User: The target is Fic (filamentation induced by cAMP) from Hyphomicrobiales.

Target sequence: MPELIEELCDYVNDNWEAKTALHLAAYIMWRLNWIHPFSDGNGRTSRILSYVVLCIRIGYVLPGSKTIPDQIVDNRKPYFDALEAADDAWKTGIIDLNRMEKLLESLLAVQLTDILDQAAGTHHLEP

Starting binder: QETVEELKARRKELDEKHILEALRKLKEVAKEAGDDDDDEDIDRRLMEVADEVVEKNAEEFRKLQRAIEEAKARQ

The predicted pose of the binder on its target:
Amino acid sequence: MPELIEELCDYVNDNWEAKTALHLAAYIMWRLNWIHPFSDGNGRTSRILSYVVLCIRIGYVLPGSKTIPDQIVDNRKPYFDALEAADDAWKTGIIDLNRMEKLLESLLAVQLTDILDQAAGTHHLEP
Amino acid sequence: QETVEELKARRKELDEKHILEALRKLKEVAKEAGDDDDDEDIDRRLMEVADEVVEKNAEEFRKLQRAIEEAKARQ
């Protein structure tokens, strides 16, 4: 178990420059859940740690109250599907986080768009 | 005066420190919450810890990354 956490840290450190912030966040989201190091709270811990690394890689606390972790909790099916896709790829020894990266990208866009809507006022575009 | 290689080694240690520190703090919040807290309250408290960890560590990372870029320019 400690060896697997060390491998997680090594991957993030070794790929910090070569991979995008979304890739590193997706990796932590998937890998910590896969390692499953705690008796409880693995899902929420992996979601929050992934968000922390995303913010640090970008360089600041991401603005917006409709955060990526909150959005995942509100609609868990795409999140579970993305985890399953990464698990399936890993059965053959391949890291394939495309589904998780696309999910996180869309959730990031929602979080940032919410800020733009607030900055532009209370103009509602949806009935 | 540190070389690019030494600065990158320090950045690797800092990145590992960030991950382990965040993991430790998040575990403490999850442990403190126990079974009688609802999930929404726990998630809110975890996000507060996350924001604090990011704020504390992002500045240190930016300073180190800038030092690496400056060292590269001198080579």
């Amino acid at each position: 178990m400690p060896e697997l956490i060390e491998e997680l840290c090594d991957y993030v450190n070794d790929n910090w420059e070569a991979k995008t912030a979304l890739h590193l966040a997706a990796y932590i989201m998937w890998r910590l859940n896969w390692i499953h190091p705690f008796s409880d709270g693995n899902g929420r811990t992996s979601r929050i740690l992934s968000y922390v690394v995303l913010c640090i890689r970008i360089g600041y606390v991401l603005p917006g109250s409709k955060t990526i972790p909150d959005q995942i909790v509100d609609n868990r099916k795409p999140y579970f599907d993305a985890l399953e896709a990464a698990d399936d790829a890993w059965k053959t020894g391949i890291i394939d986080l495309n589904r998780m990266e696309k999910l996180l990208e869309s959730l990031l866009a929602v979080q940032l768009t919410d800020i733009l809507d607030q900055a532009a006022g209370t103009h509602h575009l949806e009935p | 005066q540190e070389t690019v290689e030494e600065l990158k080694a320090r950045r690797k240690e800092l990145d590992e420190k960030h991950i382990l520190e965040a993991l430790r703090k998040l575990k403490e919040v999850a442990k403190e919450a126990g079974d009688d807290d609802d999930d929404e309250d726990i998630d809110r408290r975890l996000m507060e810890v996350a924001d604090e960890v990011v704020e504390k560590n992002a500045e240190e990372f930016r300073k180190l990354q800038r030092a690496i870029e400056e060292a590269k320019a001198r080579q």

Advisor: Every structure and binding outcome here is a prediction from a modelled interface, not a measurement.

User: The first trial changes the binder's isoleucine 42 to lysine, leucine 46 to valine and phenylalanine 61 to leucine. What happens?

Advisor: Ile42 and Leu46 rest against target Arg44, Leu46 also meets target Ile48, and Phe61 has no steady partner. Predicted affinity decreases, so the starting design stays as the baseline. The variant cannot be placed reliably on the target, leaving no contacts to explain the loss or single out a mutation.

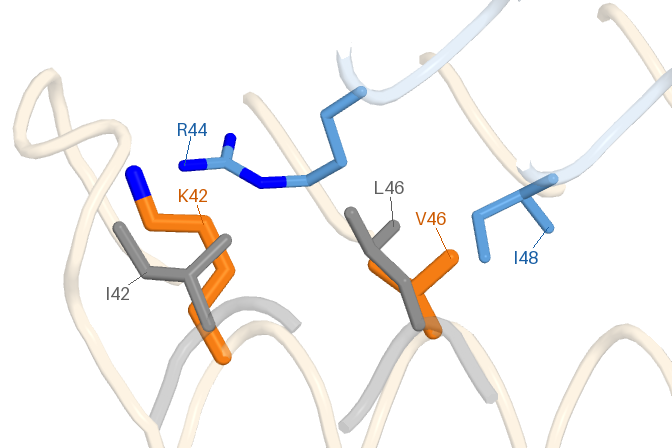
Leucine 46 to valine and isoleucine 42 to lysine, with old side chains gray, new ones orange, and target Arg44 and Ile48 blue. These views use one predicted model apiece and draw its polar contacts as dashes; a bond that most other predictions lack is treated as absent in the text.

User: What about asparagine 57 to histidine?

Advisor: Asn57, in the second helix, touches target Ile56. The variant outperforms in silico and becomes the baseline. His57 keeps the same partner, and its ring may cover that hydrophobic side chain better. Elsewhere, binder Lys12 gains a salt bridge to target Asp10.

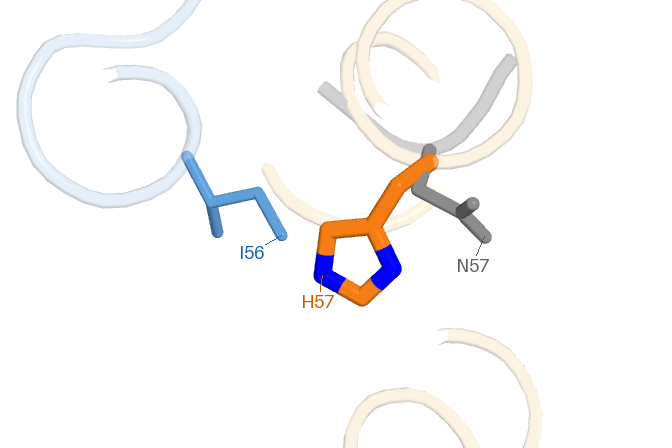
Asparagine 57 to histidine, beside target Ile56.

User: And lysine 12 to glycine, glutamate 16 to aspartate and glutamate 55 to serine together?

Advisor: On the target, Lys12 meets Asp10 and Asn13, Glu16 meets Cys9, and Glu55 meets Val61. The modelled interaction gets weaker, and the set is dropped. The shorter residues only graze the target, so lost reach may be responsible, though no mutation is isolated.

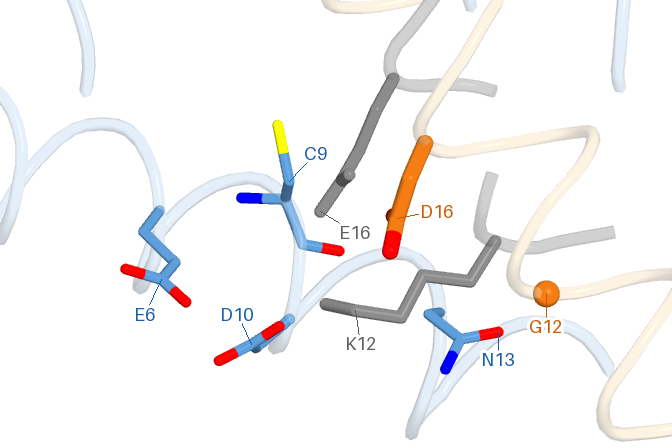
Glutamate 16 to aspartate and lysine 12 to glycine, near target Cys9, Asp10 and Asn13.

User: How does aspartate 43 to glycine fare?

Advisor: Asp43 forms a salt bridge with target Arg44 but lies near the target's like-charged Asp70. The mutation is predicted to impair binding, so aspartate stays. Gly43 makes no lasting contact, and its flexibility may also loosen the second helix.

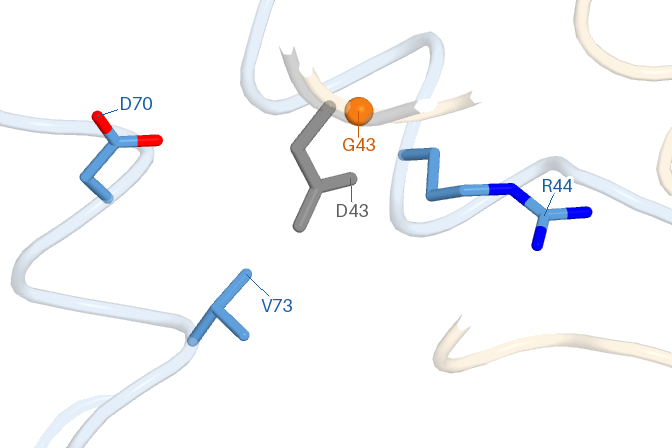
Aspartate 43 to glycine, with target Arg44, Asp70 and Val73.

User: What does lysine 12 to glutamine do?

Advisor: Lys12, in the first helix, pairs with target Asp10 and touches target Asn13. Predicted affinity is about the same, and the baseline stands. Gln12 hydrogen-bonds to the backbone of Asn13, perhaps offsetting the lost salt bridge.

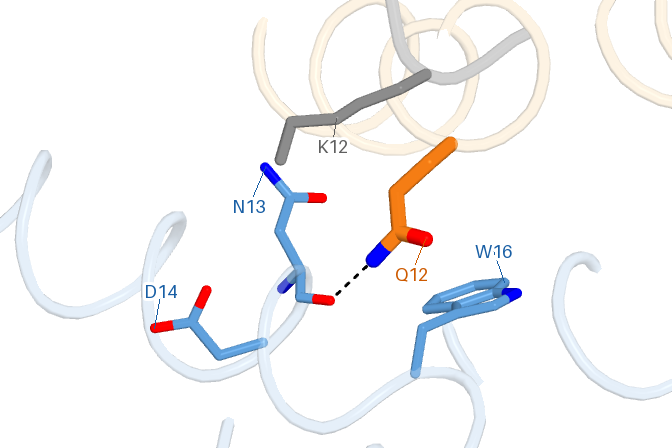
Lysine 12 to glutamine near target Asn13, Asp14 and Trp16, with the old binder laid onto the new pose.

User: And histidine 57 to valine?

Advisor: His57 leans on target Ile56. Valine underperforms in silico and is discarded. It still touches Ile56, so the contacts alone don't explain this; a small, beta-branched residue may cover less surface or suit the helix less well.

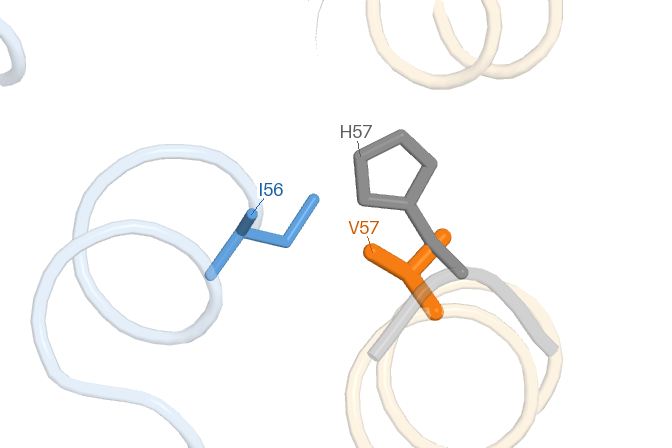
Histidine 57 to valine, beside target Ile56.

User: What follows from leucine 20 to arginine?

Advisor: Leu20, in the first helix, contacts target Ile5. Predicted affinity increases, and Arg20 joins the baseline. The pose shifts, with arginine forming a salt bridge to target Glu6 and lying against target Cys9, while binder Asp15 gains a hydrogen bond to target Trp16. A long side chain with a positive tip probably suits this acidic stretch.

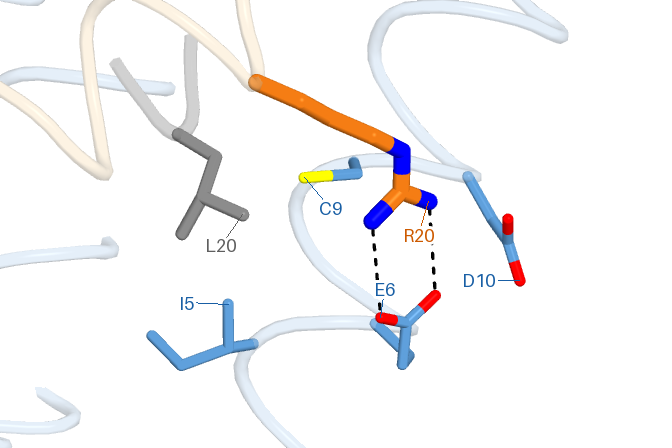
Leucine 20 to arginine, among target Ile5, Glu6, Cys9 and Asp10.

User: How about leucine 23 to isoleucine?

Advisor: Leu23 sits against target Leu49. This swap is predicted to impair binding, so leucine remains. Ile23 keeps that contact and adds target Ile5, but binder Asp39 loses its salt bridge to target Arg44, and binder Ile19 leaves target Trp16. Branching nearer the backbone may disturb the wider fit.

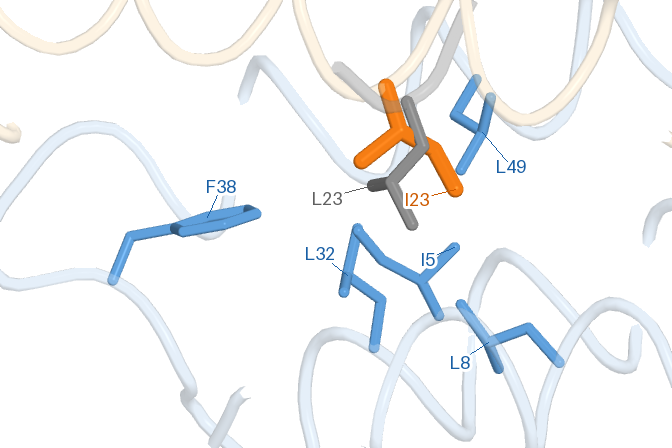
Leucine 23 to isoleucine, near target Ile5, Phe38 and Leu49.

User: And arginine 20 to valine?

Advisor: Arg20 engages the target's Glu6 and Cys9. With valine the modelled interaction gets weaker, so arginine is retained. Val20 touches target Ile5, as leucine did, suggesting that a hydrophobic contact here is worth less than the charge pair.

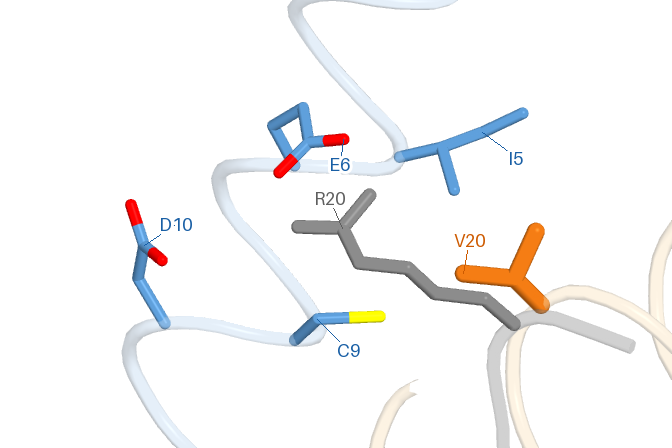
Arginine 20 to valine, among target Ile5, Glu6, Cys9 and Asp10.

User: What happens with glutamate 16 to methionine?

Advisor: Glu16 touches target Asn13 and sits close to target Asp10, another negative charge. The mutation is predicted to improve binding and is carried forward. Met16 lies across the target's Cys9, Val12 and Asn13, probably relieving repulsion while adding hydrophobic contact.

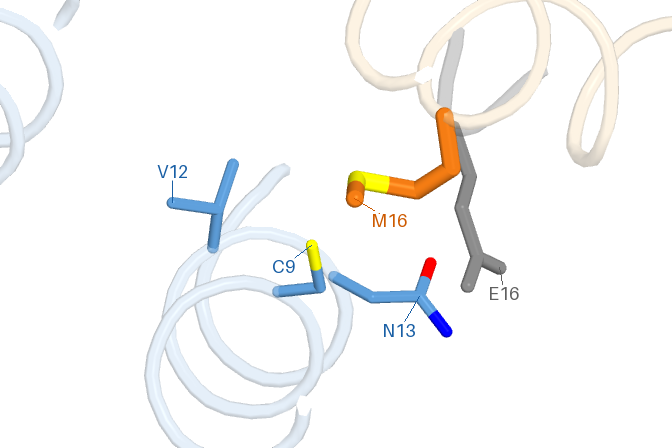
Glutamate 16 to methionine, with target Cys9, Val12 and Asn13.

User: What about alanine 30 to glutamate with phenylalanine 61 to histidine?

Advisor: Ala30 only brushes target Thr45, and Phe61 has no consistent contact. The pair outperforms in silico, giving a new baseline. On the target, Glu30 touches Gly41, hydrogen-bonds to Thr45 and forms a salt bridge with Arg44, which binder Asp43 releases. His61 reaches target Gly59 in a loop. Either mutation could help by engaging a previously idle position.

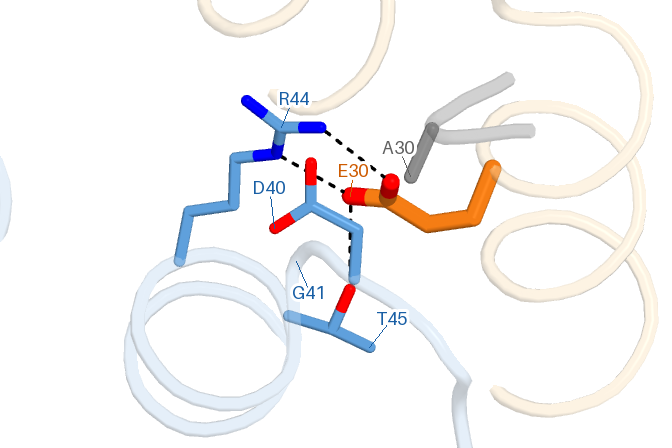
Alanine 30 to glutamate, near target Gly41, Arg44 and Thr45.

User: And glutamate 30 to asparagine?

Advisor: Glu30 contacts the target's Gly41, Arg44 and Thr45. The modelled interaction holds steady, and glutamate stays. Asn30 keeps the hydrogen bond to Thr45 while binder Asp43 pairs with Arg44 again, so either position can apparently supply the negative charge.

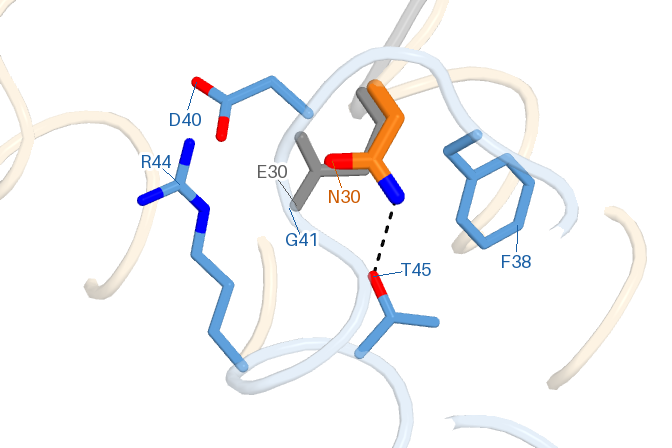
Glutamate 30 to asparagine, near target Gly41, Arg44 and Thr45.

User: How does lysine 12 to leucine compare?

Advisor: Lys12 now touches the target's Asn13 and Trp16 and pairs with its Glu17. Leucine performs similarly in silico and is not adopted. It retains only Trp16, but binder Arg11 takes over the salt bridge to Glu17, which may compensate.

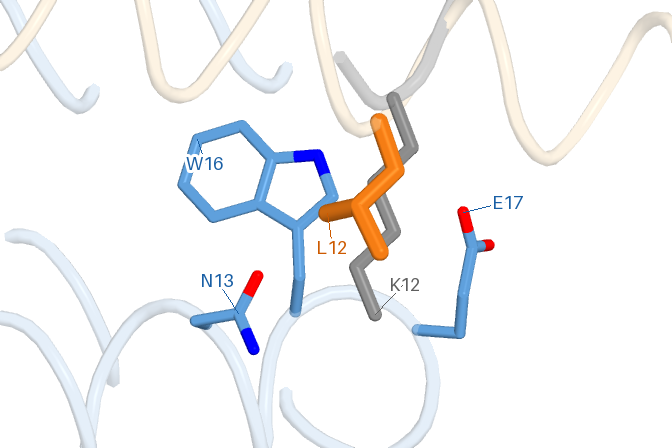
Lysine 12 to leucine, with target Asn13, Trp16 and Glu17.

User: What does alanine 50 to serine do?

Advisor: Ala50, in the second helix, skims the target's Ile48 and Val52. Predicted affinity hardly moves, so alanine remains. Ser50 grazes those residues and target Tyr51, and its hydroxyl seems to find no partner on this largely nonpolar surface.

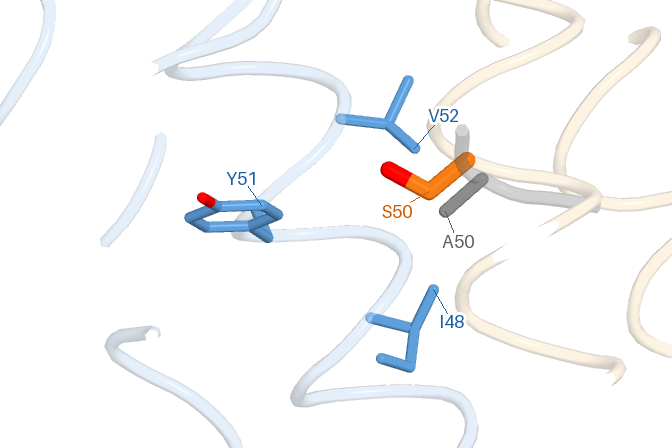
Alanine 50 to serine, near target Ile48, Tyr51 and Val52.

User: And lysine 12 to glutamine, histidine 18 to tyrosine and valine 54 to isoleucine together?

Advisor: On the target, Lys12 meets Asn13, Trp16 and Glu17, His18 brushes Ile56, and Val54 nestles among Val52, Cys55 and Val61. The modelled interaction gets stronger, and all three enter the baseline. Gln12 hydrogen-bonds to the backbone and side chain of Asn13, Tyr18 stays peripheral, and Ile54 additionally reaches target Tyr51. Fuller hydrophobic packing is a plausible reason, especially as glutamine alone changed little earlier, but the credit cannot be assigned.

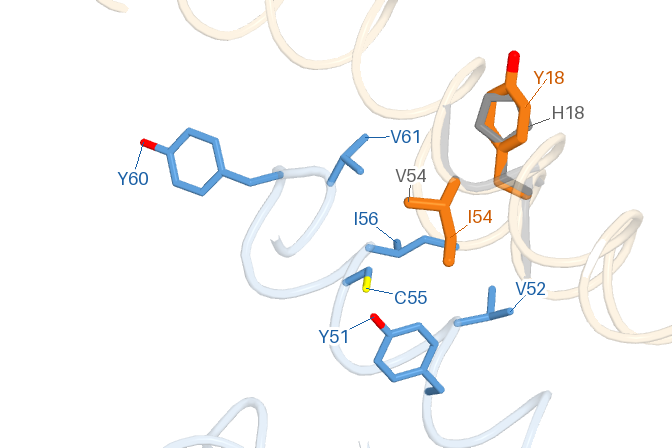
Valine 54 to isoleucine and histidine 18 to tyrosine, with target Tyr51, Val52, Cys55, Ile56 and Val61.

User: What about leucine 26 to phenylalanine with aspartate 43 to serine?

Advisor: Leu26 rests on the target's Thr45, Ile48 and Leu49, while Asp43 now scarcely reaches its Arg44. Predicted binding is essentially unchanged, and neither mutation is kept. Phe26 adds target Val52, and Ser43 makes only glancing contacts. Asp43 is probably dispensable now that binder Glu30 pairs with Arg44.

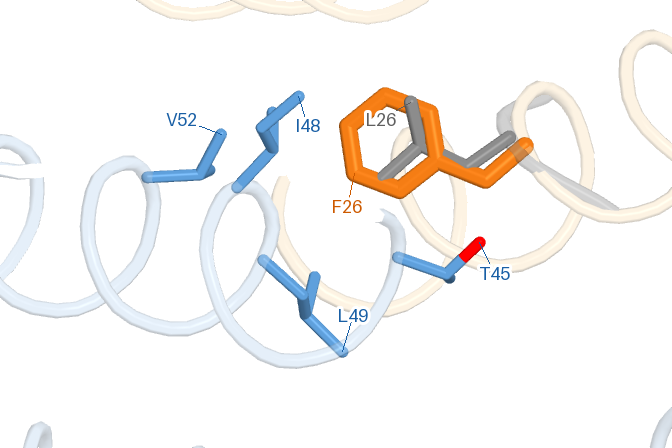
Leucine 26 to phenylalanine, among target Thr45, Ile48, Leu49 and Val52.

User: And isoleucine 42 to valine?

Advisor: Ile42 lies along target Arg44. The two designs are about level in silico, so the baseline holds. Val42 preserves the contact, suggesting that isoleucine's extra carbon contributes little.

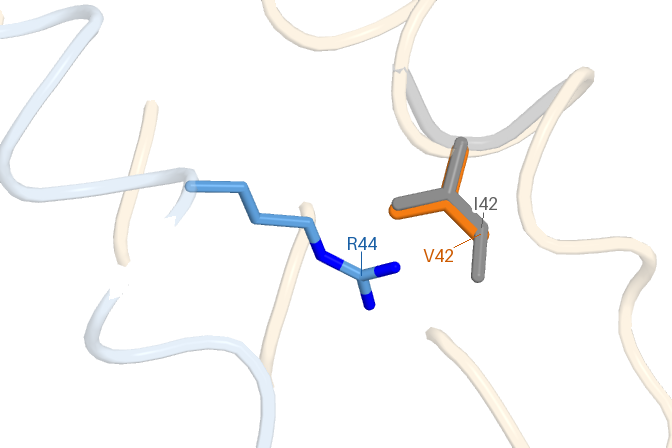
Isoleucine 42 to valine, beside target Arg44.

User: How does aspartate 15 to serine fare?

Advisor: Asp15 hydrogen-bonds to target Trp16 and touches both it and target Ile56. There is little change in predicted affinity, and aspartate stays. Ser15 still meets Trp16 without the hydrogen bond; a new salt bridge from binder Arg11 to target Glu17 may make up the difference.

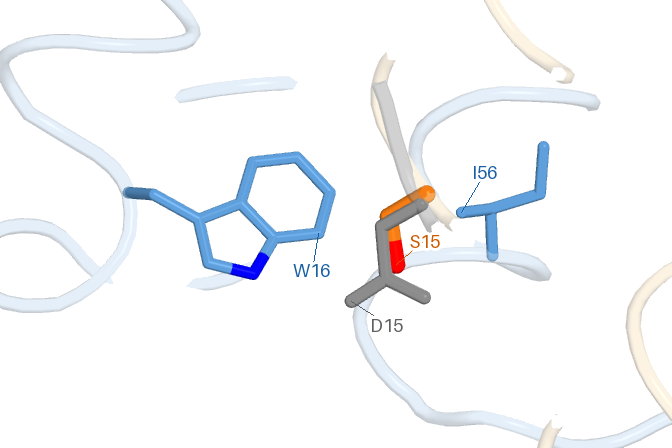
Aspartate 15 to serine, with target Trp16 and Ile56.

User: What about leucine 26 to phenylalanine alone?

Advisor: Leu26 contacts the target's Thr45, Ile48 and Leu49. The modelled interaction stays about as strong, so leucine is retained. Phe26 reaches target Val52, but binder Leu23 loses Leu49, so the larger ring seems merely to trade contacts.

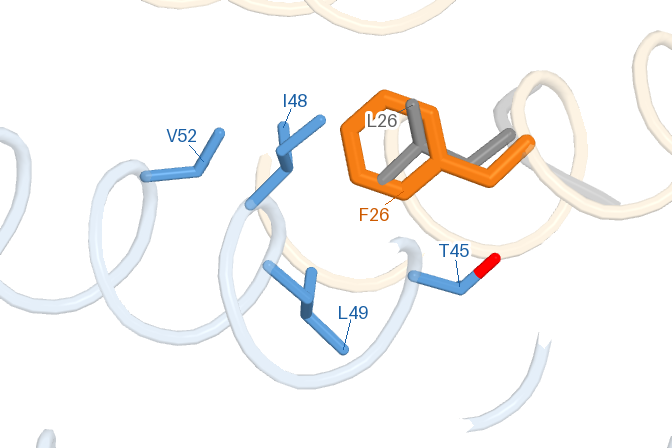
Leucine 26 to phenylalanine, near target Thr45, Ile48, Leu49 and Val52.

User: Which design is best overall?

Advisor: The baseline carrying Gln12, Met16, Tyr18, Arg20, Glu30, Ile54, His57 and His61, which far outperforms the starting binder in silico and has a confidently predicted interface.

Its sequence: QETVEELKARRQELDMKYIREALRKLKEVEKEAGDDDDDEDIDRRLMEVADEVIEKHAEEHRKLQRAIEEAKARQ

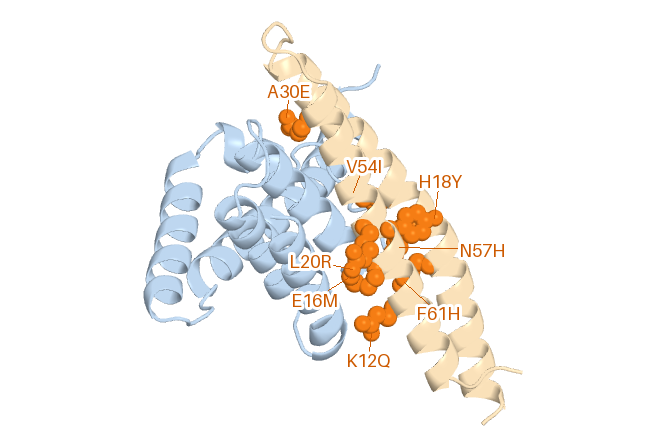
The whole final complex, with the target pale blue, the binder pale orange and side chains that differ from the start as orange spheres.

User: What does this target want from a binder?

Advisor: Along the binder's first helix, the predictions favor a flexible nonpolar residue at 16 against target Val12 and Asn13, a long positive one at 20 for target Glu6, and leucines at 23 and 26 over target Leu49. Position 30 suits a hydrogen-bonding partner for target Thr45, with an acid there or nearby for target Arg44. On the second helix, they favor a hydrophobic residue at 54 against the target's Tyr51, Val52, Cys55 and Val61, and histidine at 57 beside its Ile56.

Binder positions 12, 15, 42 and 50 tolerate some substitutions. The predictions argue against an acid at 16, leucine or valine at 20, beta-branched residues at 23 and 57, and glycine at 43.